# A minibinder for the sheet face and edge of a ribonuclease regulator domain

The target, a regulator of ribonuclease activity B domain-containing protein from Alphaproteobacteria, posed a problem of mixed chemistry. Its site placed acidic and basic side chains beside a strand rich in glycine and aromatic residues, with a helix alongside. Any partner covering such a surface has to compensate for the water it strips from charged groups and exposed backbone.

Target sequence: MSLFEENAEILKSMKEDGSDLAPLRRVDFSQVFPSRASAESFASAAMKAGFDTAVEEVDRSEDPWDVTASKEMVSSAENVTAAEEKLGALAQASDGRSDGWGFMRV

Starting binder sequence: RRRALFRETRRALRELARAVEEDERHPDEPSPVTPEQVARARALLEELGGPLALAGARAGGRTADEILDAASR

Structure prediction before any mutation:
């Protein structure tokens, strides 16, 4: 199953559970990194790509650096997948990897 | 303040999902999922306003409810 198909199924489930997906909303994309330097390199690249970022160290032995990249968008399968792919490529360039996405209901 | 609670809740769910996936990969080993993780994730969701206050994907394409259901088996 493609990333787009996975995201589309999740969004369909949210809509069926009562979420309104039409408004713009802030979507958070998570990535994890092995070091502060990797996380900060990703955060810089993500900011240039138009995302807000927050870098945090967490209590986890593997990849203890979390970066949340956030952007306001219509949370469609197309928009979410495009952003996840963009951020995923940036994460891989900085020795990190994608770790999901989410948003609060409006 | 609600954004901080959302982020903390999402992090708790991401950690729980990771533990559930580890358990599913190694079903013959003791589960790394603990009752404390489950209780914390449920408490955070309740404080946020319940599962309907949180929409989003977790690792492996699961919603908050799906993660909690898997962790409670």
């Amino acid at each position: 199953m493609s990333l787009f198909e996975e995201n589309a199924e999740i969004l369909k489930s949210m809509k069926e559970d009562g979420s309104d997906l039409a408004p713009l909303r802030r979507v958070d994309f998570s990535q994890v990194f092995p070091s502060r330097a990797s996380a900060e390199s990703f955060a810089s690249a993500a900011m240039k790509a138009g995302f807000d970022t927050a870098v945090e160290e967490v209590d986890r032995s593997e990849d203890p650096w979390d970066v949340t990249a956030s952007k306001e968008m219509v949370s469609s399968a197309e928009n979410v997948t495009a952003a996840e792919e963009k951020l995923g490529a940036l994460a891989q360039a900085s020795d990190g990897r994608s770790d999901g996405w989410g948003f609060m209901r409006v | 303040r609600r954004r901080a609670l959302f982020r903390e809740t999402r992090r708790a769910l991401r950690e729980l999902a990771r533990a559930v996936e580890e358990d599913e990969r190694h079903p013959d080993e003791p589960s790394p999922v603990t009752p404390e993780q489950v209780a914390r994730a449920r408490a955070l969701l309740e404080e946020l306003g319940g599962p309907l206050a949180l929409a989003g994907a977790r690792a492996g394409g699961r919603t908050a409810d799906e993660i909690l259901d898997a962790a409670s088996r």

All structures and binding effects here were computed, and would need confirming by experiment.

In the starting model, the binder's first helix laid Phe6 against target Gly102, Phe103 and Met104, while its arginines paired with target Asp28, Glu56, Asp66 and Asp99. A binder loop and strand formed a second patch, with Leu52 against target Asp17 and Arg105, and Ala55 against target Met14 and Phe103. A script chose the substitutions, and each candidate was built on and compared with the incumbent, the best design up to that point.

## The binder strand and the middle of the first helix

A57M came out ahead of the starting design in the prediction and was carried forward. Ala57, in the binder strand, had only grazed target Ile10 and Trp101, and the methionine likewise only brushed Trp101. Binder Arg58 and Thr63, however, now settled against target Ile10, while binder Arg10 and Arg11 lost their packing on target Gly102 and Val58, respectively. The benefit may have been indirect, through better seating of the strand.

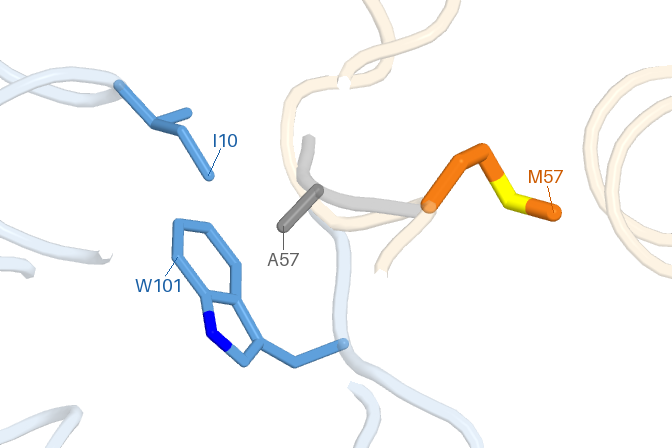
A57M near target Ile10 and Trp101, with the old side chain in gray, the new one in orange and target residues in blue. In every panel, a dashed line is a polar contact in that particular model; some don't hold up in repeat predictions, and the text doesn't count them.

With R14Q, computed binding fell steeply. From the first helix, binder Arg14 had rested on target Ser30 and formed salt bridges with target Asp66 and Asp99, despite the nearby positive charge of target Arg60. The candidate could not be placed reliably on the target. Glutamine is shorter and neutral, so the loss of charge pairing was a likely cause.

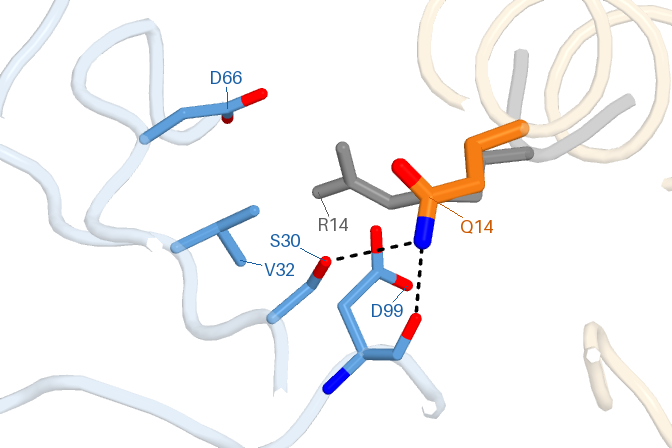
R14Q with target Ser30, Val32, Asp66 and Asp99.

## The strand and the loop leading into it

G56N finished behind the incumbent in the prediction. Binder Gly56 had lightly touched target Trp101 and Gly102, and the asparagine made similarly faint contact with target Asp99 and Trp101. Its neighbours rearranged: binder Met57 gained packing on target Ile10 and a backbone hydrogen bond with target Gly100, while binder Arg58 left target Ile10 and Glu84 for Asp99. Adding a side chain appeared to push the strand into a less favorable alignment.

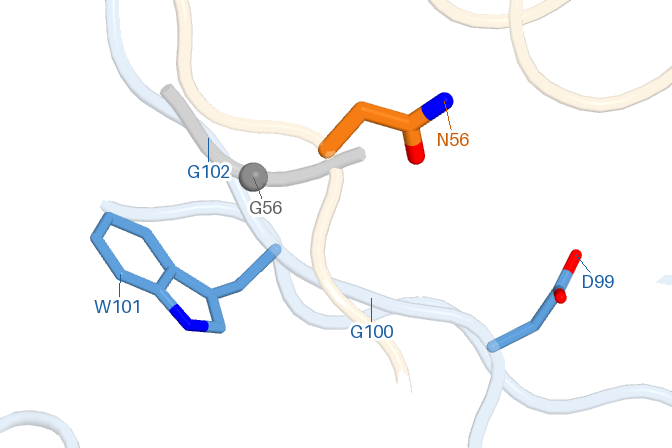
G56N beside target Asp99, Gly100, Trp101 and Gly102.

The loop substitution L54A was expected to hurt binding. Binder Leu54 had made only glancing contact with target Phe103, and alanine kept no lasting contact, although binder Arg3 gained packing on target Met104. These small changes did not readily explain the decline.

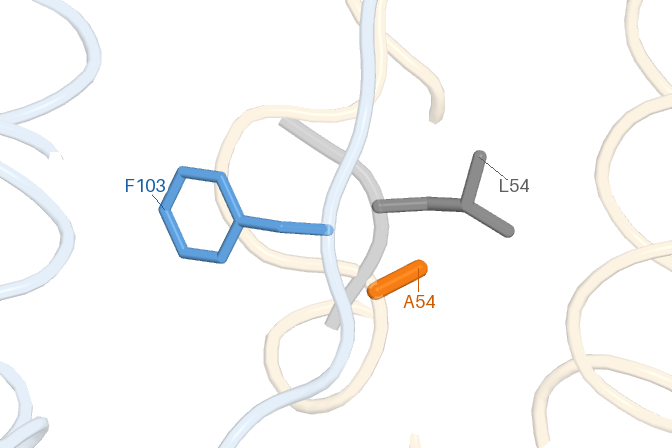
L54A beside target Phe103.

The L52D/G56E candidate fell far behind in the prediction. Binder Leu52 had lain against target Asp17, with binder Gly56 close to target Trp101 and Gly102, but no dependable arrangement emerged after the change. An aspartate could have been repelled by target Asp17, and a glutamate could have crowded the strand; this candidate could not separate those effects.

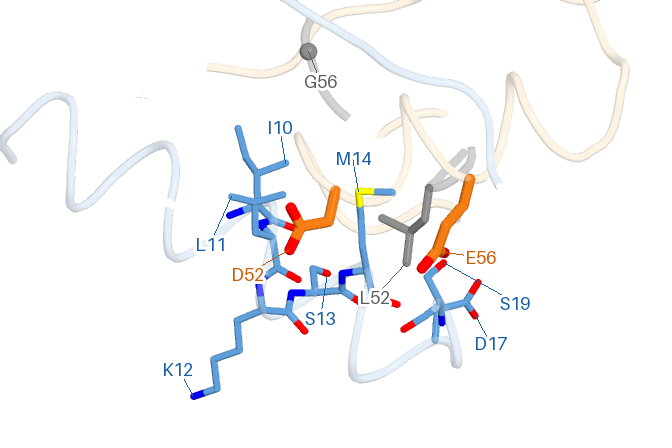
L52D/G56E laid onto the earlier design's pose, with target residues including Ile10, Met14, Asp17 and Ser19.

## The first helix over the sheet face

R10M raised computed binding by a large margin and joined A57M in the incumbent. Binder Arg10 had hydrogen-bonded to target Ser30 and leaned on target Trp101, whereas methionine lay over target Gly102. Glycine leaves the sheet's backbone uncovered, and a flexible nonpolar side chain probably filled that space without the cost of burying a charge. Along the binder helix, Arg2 gained packing on target Met104, Phe6 reached target Asp28, and Arg14 hydrogen-bonded to the backbone of target Asp99.

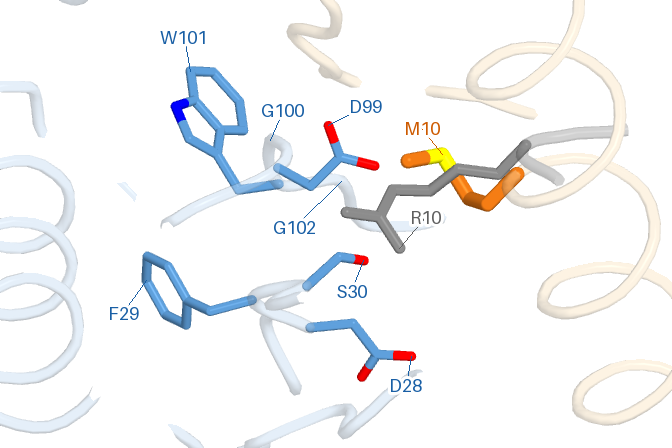
R10M among target Asp28, Ser30, Trp101, Gly102 and their neighbours.

## The sheet edge and adjoining loop

Computed binding dropped sharply with G56Y. In the new incumbent, binder Gly56 shared a backbone hydrogen bond with target Phe103. Tyrosine lost this bond and merely skimmed target Ile10, Asp99, Trp101 and Gly102. Binder Ala55 also let go of target Ser19 and Arg105, and binder Arg58 lost its salt bridge to target Glu6. The ring seemed to prevent the close approach that strand pairing requires.

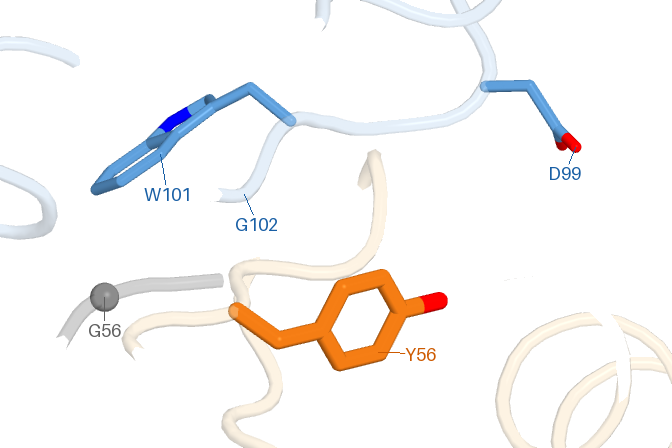
G56Y with target Asp99, Trp101 and Gly102, the old binder laid onto the new pose.

L52N/R58L was expected to hurt binding badly. In the binder strand, Arg58 had bridged target Glu6 and Glu84, lain against target Ile10 and Trp101, and paired its backbone with that of Trp101. Leucine retained only a faint touch on target Gly100, while binder residue 52 moved from target Asp17 to Arg105. Binder Ala55 and Met57 gained packing on the target helix, but the hydrogen bonds from binder Ala55 to target Ser19 and binder Gly56 to target Phe103 disappeared. Losing the arginine was a plausible cause, though neither substitution was tested alone.

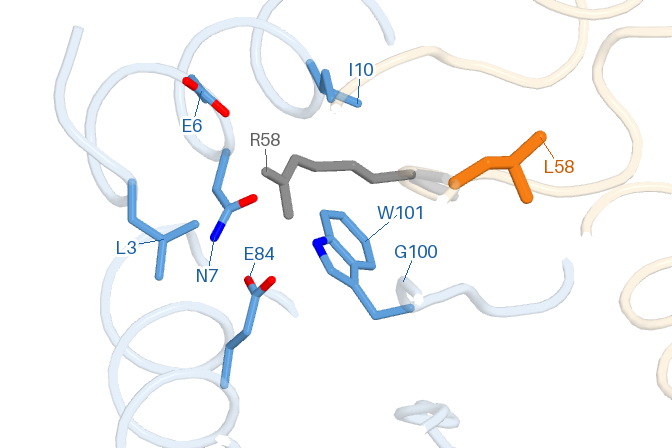
R58L among target Glu6, Ile10, Glu84, Gly100 and Trp101.

The prediction put L45R/L52M ahead, and both substitutions were kept. Binder position 45, in the second helix, had no persistent target contact as either leucine or arginine. In the loop, binder Met52 preserved the packing on target Asp17 and extended it to target Gly18. The longer reach may have helped, as may the added positive charge near an acidic target, but the gain belonged to the pair.

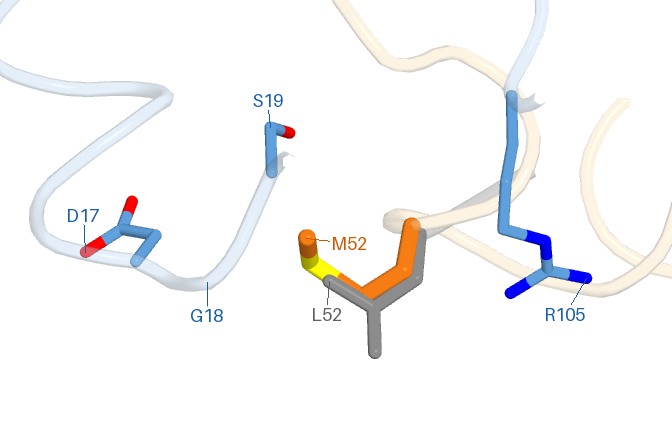
L52M with target Asp17, Gly18, Ser19 and Arg105.

A55S sent computed binding far down. Binder Ala55 had made backbone hydrogen bonds to target Ser19 and Phe103 while nestling against target Phe103 and Arg105. Serine kept only loose contacts with target Ile10, Met14 and Trp101 through Phe103, and binder Arg3 came off target Met104. This snug site apparently could not accommodate even an added hydroxyl.

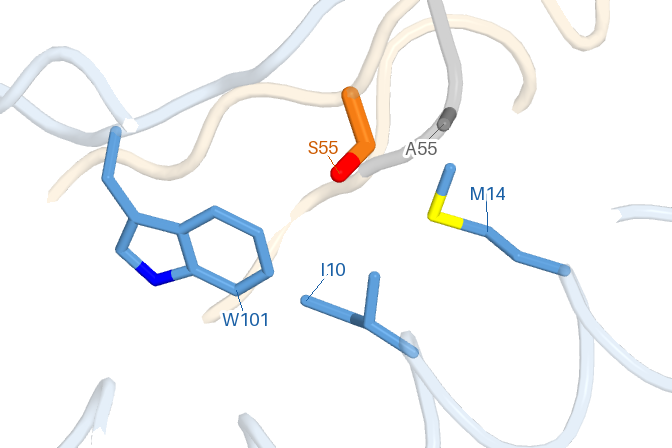
A55S with target Ile10, Met14 and Trp101, the old binder laid onto the new pose.

## Along the first helix

R7P trailed the incumbent by a wide margin in the prediction. Binder Arg7 had formed a salt bridge with target Glu56, and proline offered no stable contact in its place. Binder Met10 gained packing on target Trp101, but binder Ala55 lost its hydrogen bond to target Ser19. Because proline lacks a backbone amide hydrogen, distortion of the helix may have compounded the lost charge.

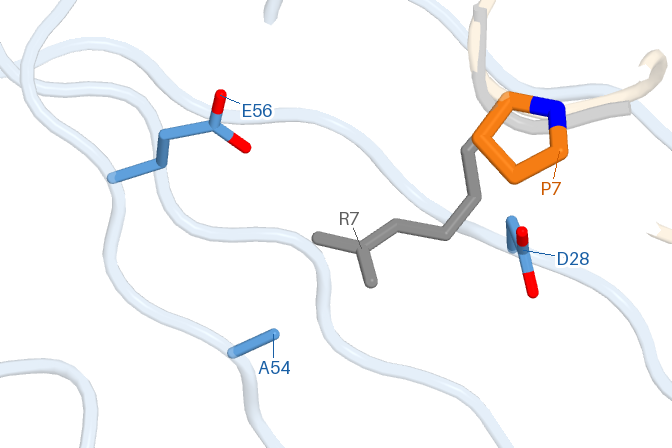
R7P near target Asp28, Ala54 and Glu56.

R3M/E15Q left computed binding about level, and the incumbent was retained. Binder Met3 packed against target Arg26 and Met104 as arginine had, giving up the salt bridge to target Asp28 but also the like-charge approach to Arg26. Binder Gln15 lost the glutamate's salt bridge to target Arg60. Lost attraction and relieved repulsion may have cancelled, or these charge pairs may have contributed little.

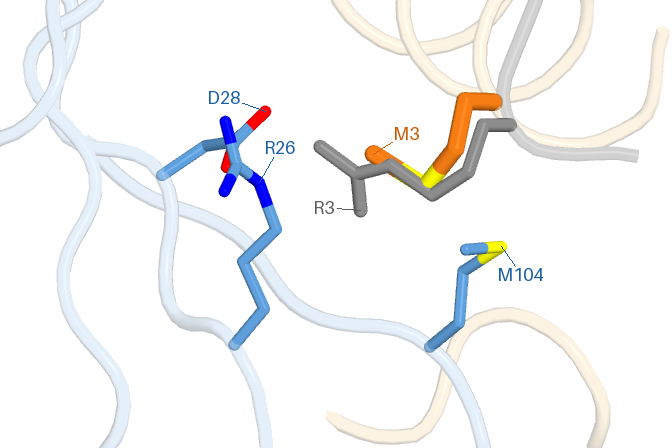
R3M with target Arg26, Asp28 and Met104.

For E15Y, the prediction was a large loss of binding. The salt bridge from binder Glu15 to target Arg60 vanished, and tyrosine found no regular partner. The preceding candidate had lost the same bridge with no net penalty, so the contacts alone did not account for this result.

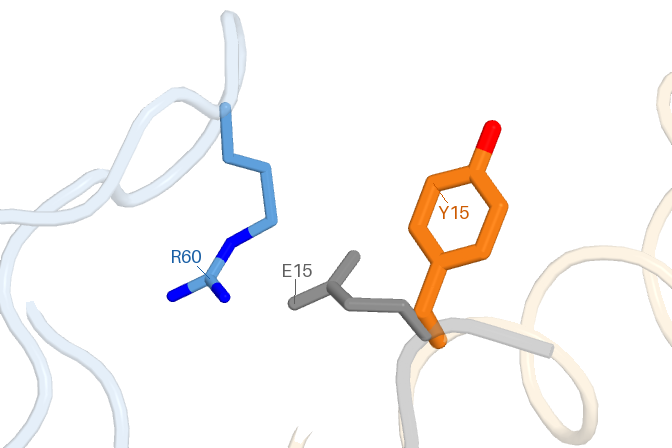
E15Y beside target Arg60.

F6L/G49Y came out far behind in the prediction. Binder Phe6 had spanned target Asp28, Gly102, Phe103 and Met104, whereas binder Gly49, in the loop, had scarcely reached target Arg105. The modelled complex was too uncertain to assign new contacts. Leucine may have covered the flat patch less well than an aromatic ring, or tyrosine may have strained a turn suited to glycine.

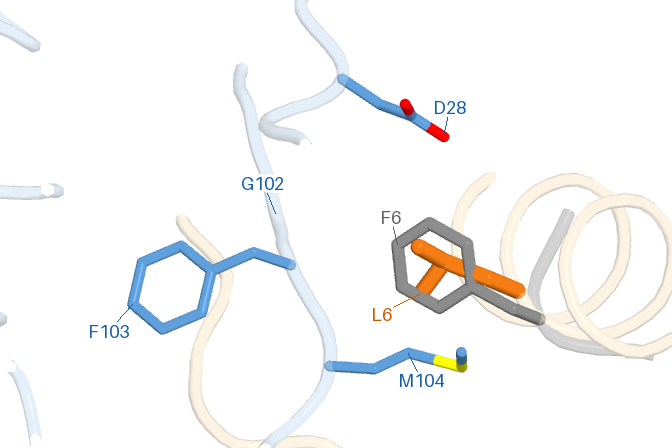
F6L over target Asp28, Gly102, Phe103 and Met104.

## The paired strand and its surroundings

A55I was expected to hurt binding severely. Where binder Ala55 had packed closely and hydrogen-bonded to target Ser19 and Phe103, isoleucine made only marginal contact with target Phe103, Met104 and Arg105. Binder Met52 also withdrew from target Gly18. Since polar and nonpolar replacements had both fared poorly, limited room was the simplest inference.

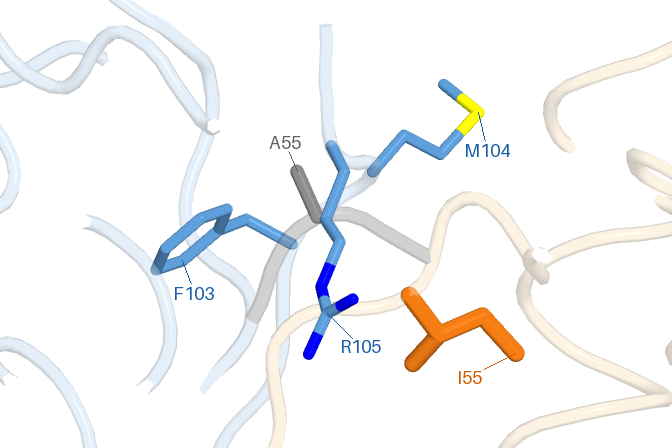
A55I with target Phe103, Met104 and Arg105, the old binder laid onto the new pose.

With E15Q/M57R, computed binding went down greatly. Binder Gln15 again lacked the bridge to target Arg60. Binder Arg57 exchanged methionine's light contacts with target Ile10, Trp101 and Gly102 for a salt bridge to target Glu84, and the binder shifted. Its Arg7 now lay on target Ala54 and Thr68 and its Leu48 on target Met104, while its Arg3 lost target Asp28 and Met104. The earlier tolerance of E15Q alongside R3M pointed toward M57R, without isolating it.

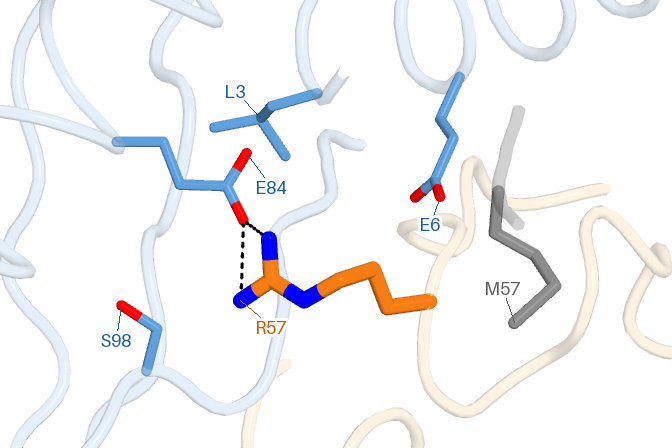
M57R with target Leu3, Glu6, Glu84 and Ser98, the old binder laid onto the new pose.

G56E alone placed far behind in the prediction. The glutamate leaned on target Met14 but lost glycine's backbone hydrogen bond with target Phe103. Binder Ala53 lost its backbone pairing with target Arg105, and binder Met52 left target Gly18, although binder Met10 gained target Trp101. As with asparagine and tyrosine, a side chain here seemed to displace the strand.

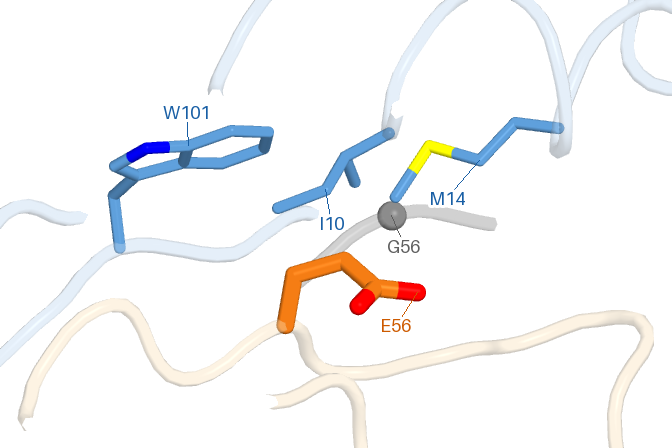
G56E with target Ile10, Met14 and Trp101, the old binder laid onto the new pose.

## The whole interface

The best design carried R10M/L45R/L52M/A57M. It came out far ahead of the start in the prediction, with a confidently modelled interface.

Final binder sequence: RRRALFRETMRALRELARAVEEDERHPDEPSPVTPEQVARARALREELGGPMALAGMRAGGRTADEILDAASR

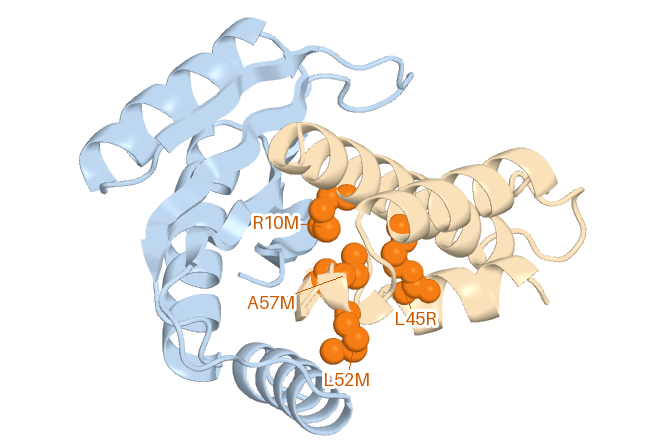
The final complex, with the target in pale blue, the binder in pale orange and side chains that differ from the start as orange spheres.

On the sheet face, the predictions favored a binder helix with a nonpolar patch and positive flanks. Binder Phe6 and Met10 covered the region around target Gly102, with methionine clearly preferred to arginine at position 10. Binder Arg7, Arg11 and Arg14 met the acidic group of target Glu56, Asp66 and Asp99.

At the sheet edge, they favored small binder residues, Ala55 and Gly56, that allowed backbone pairing with target Phe103. Beside these, methionine suited binder position 57, and binder Arg58 supplied both charge for target Glu6 and Glu84 and a long stem for packing. Methionine at binder position 52 was favored together with Arg45.

The predictions argued against enlarging binder positions 55 or 56, neutralizing Arg14, trimming Leu54, or placing proline at 7 or tyrosine at 15. Evidence for keeping binder Phe6 and Arg58 came from their contacts and from paired substitutions only. New side-chain contacts were not expected to make up for a displaced strand.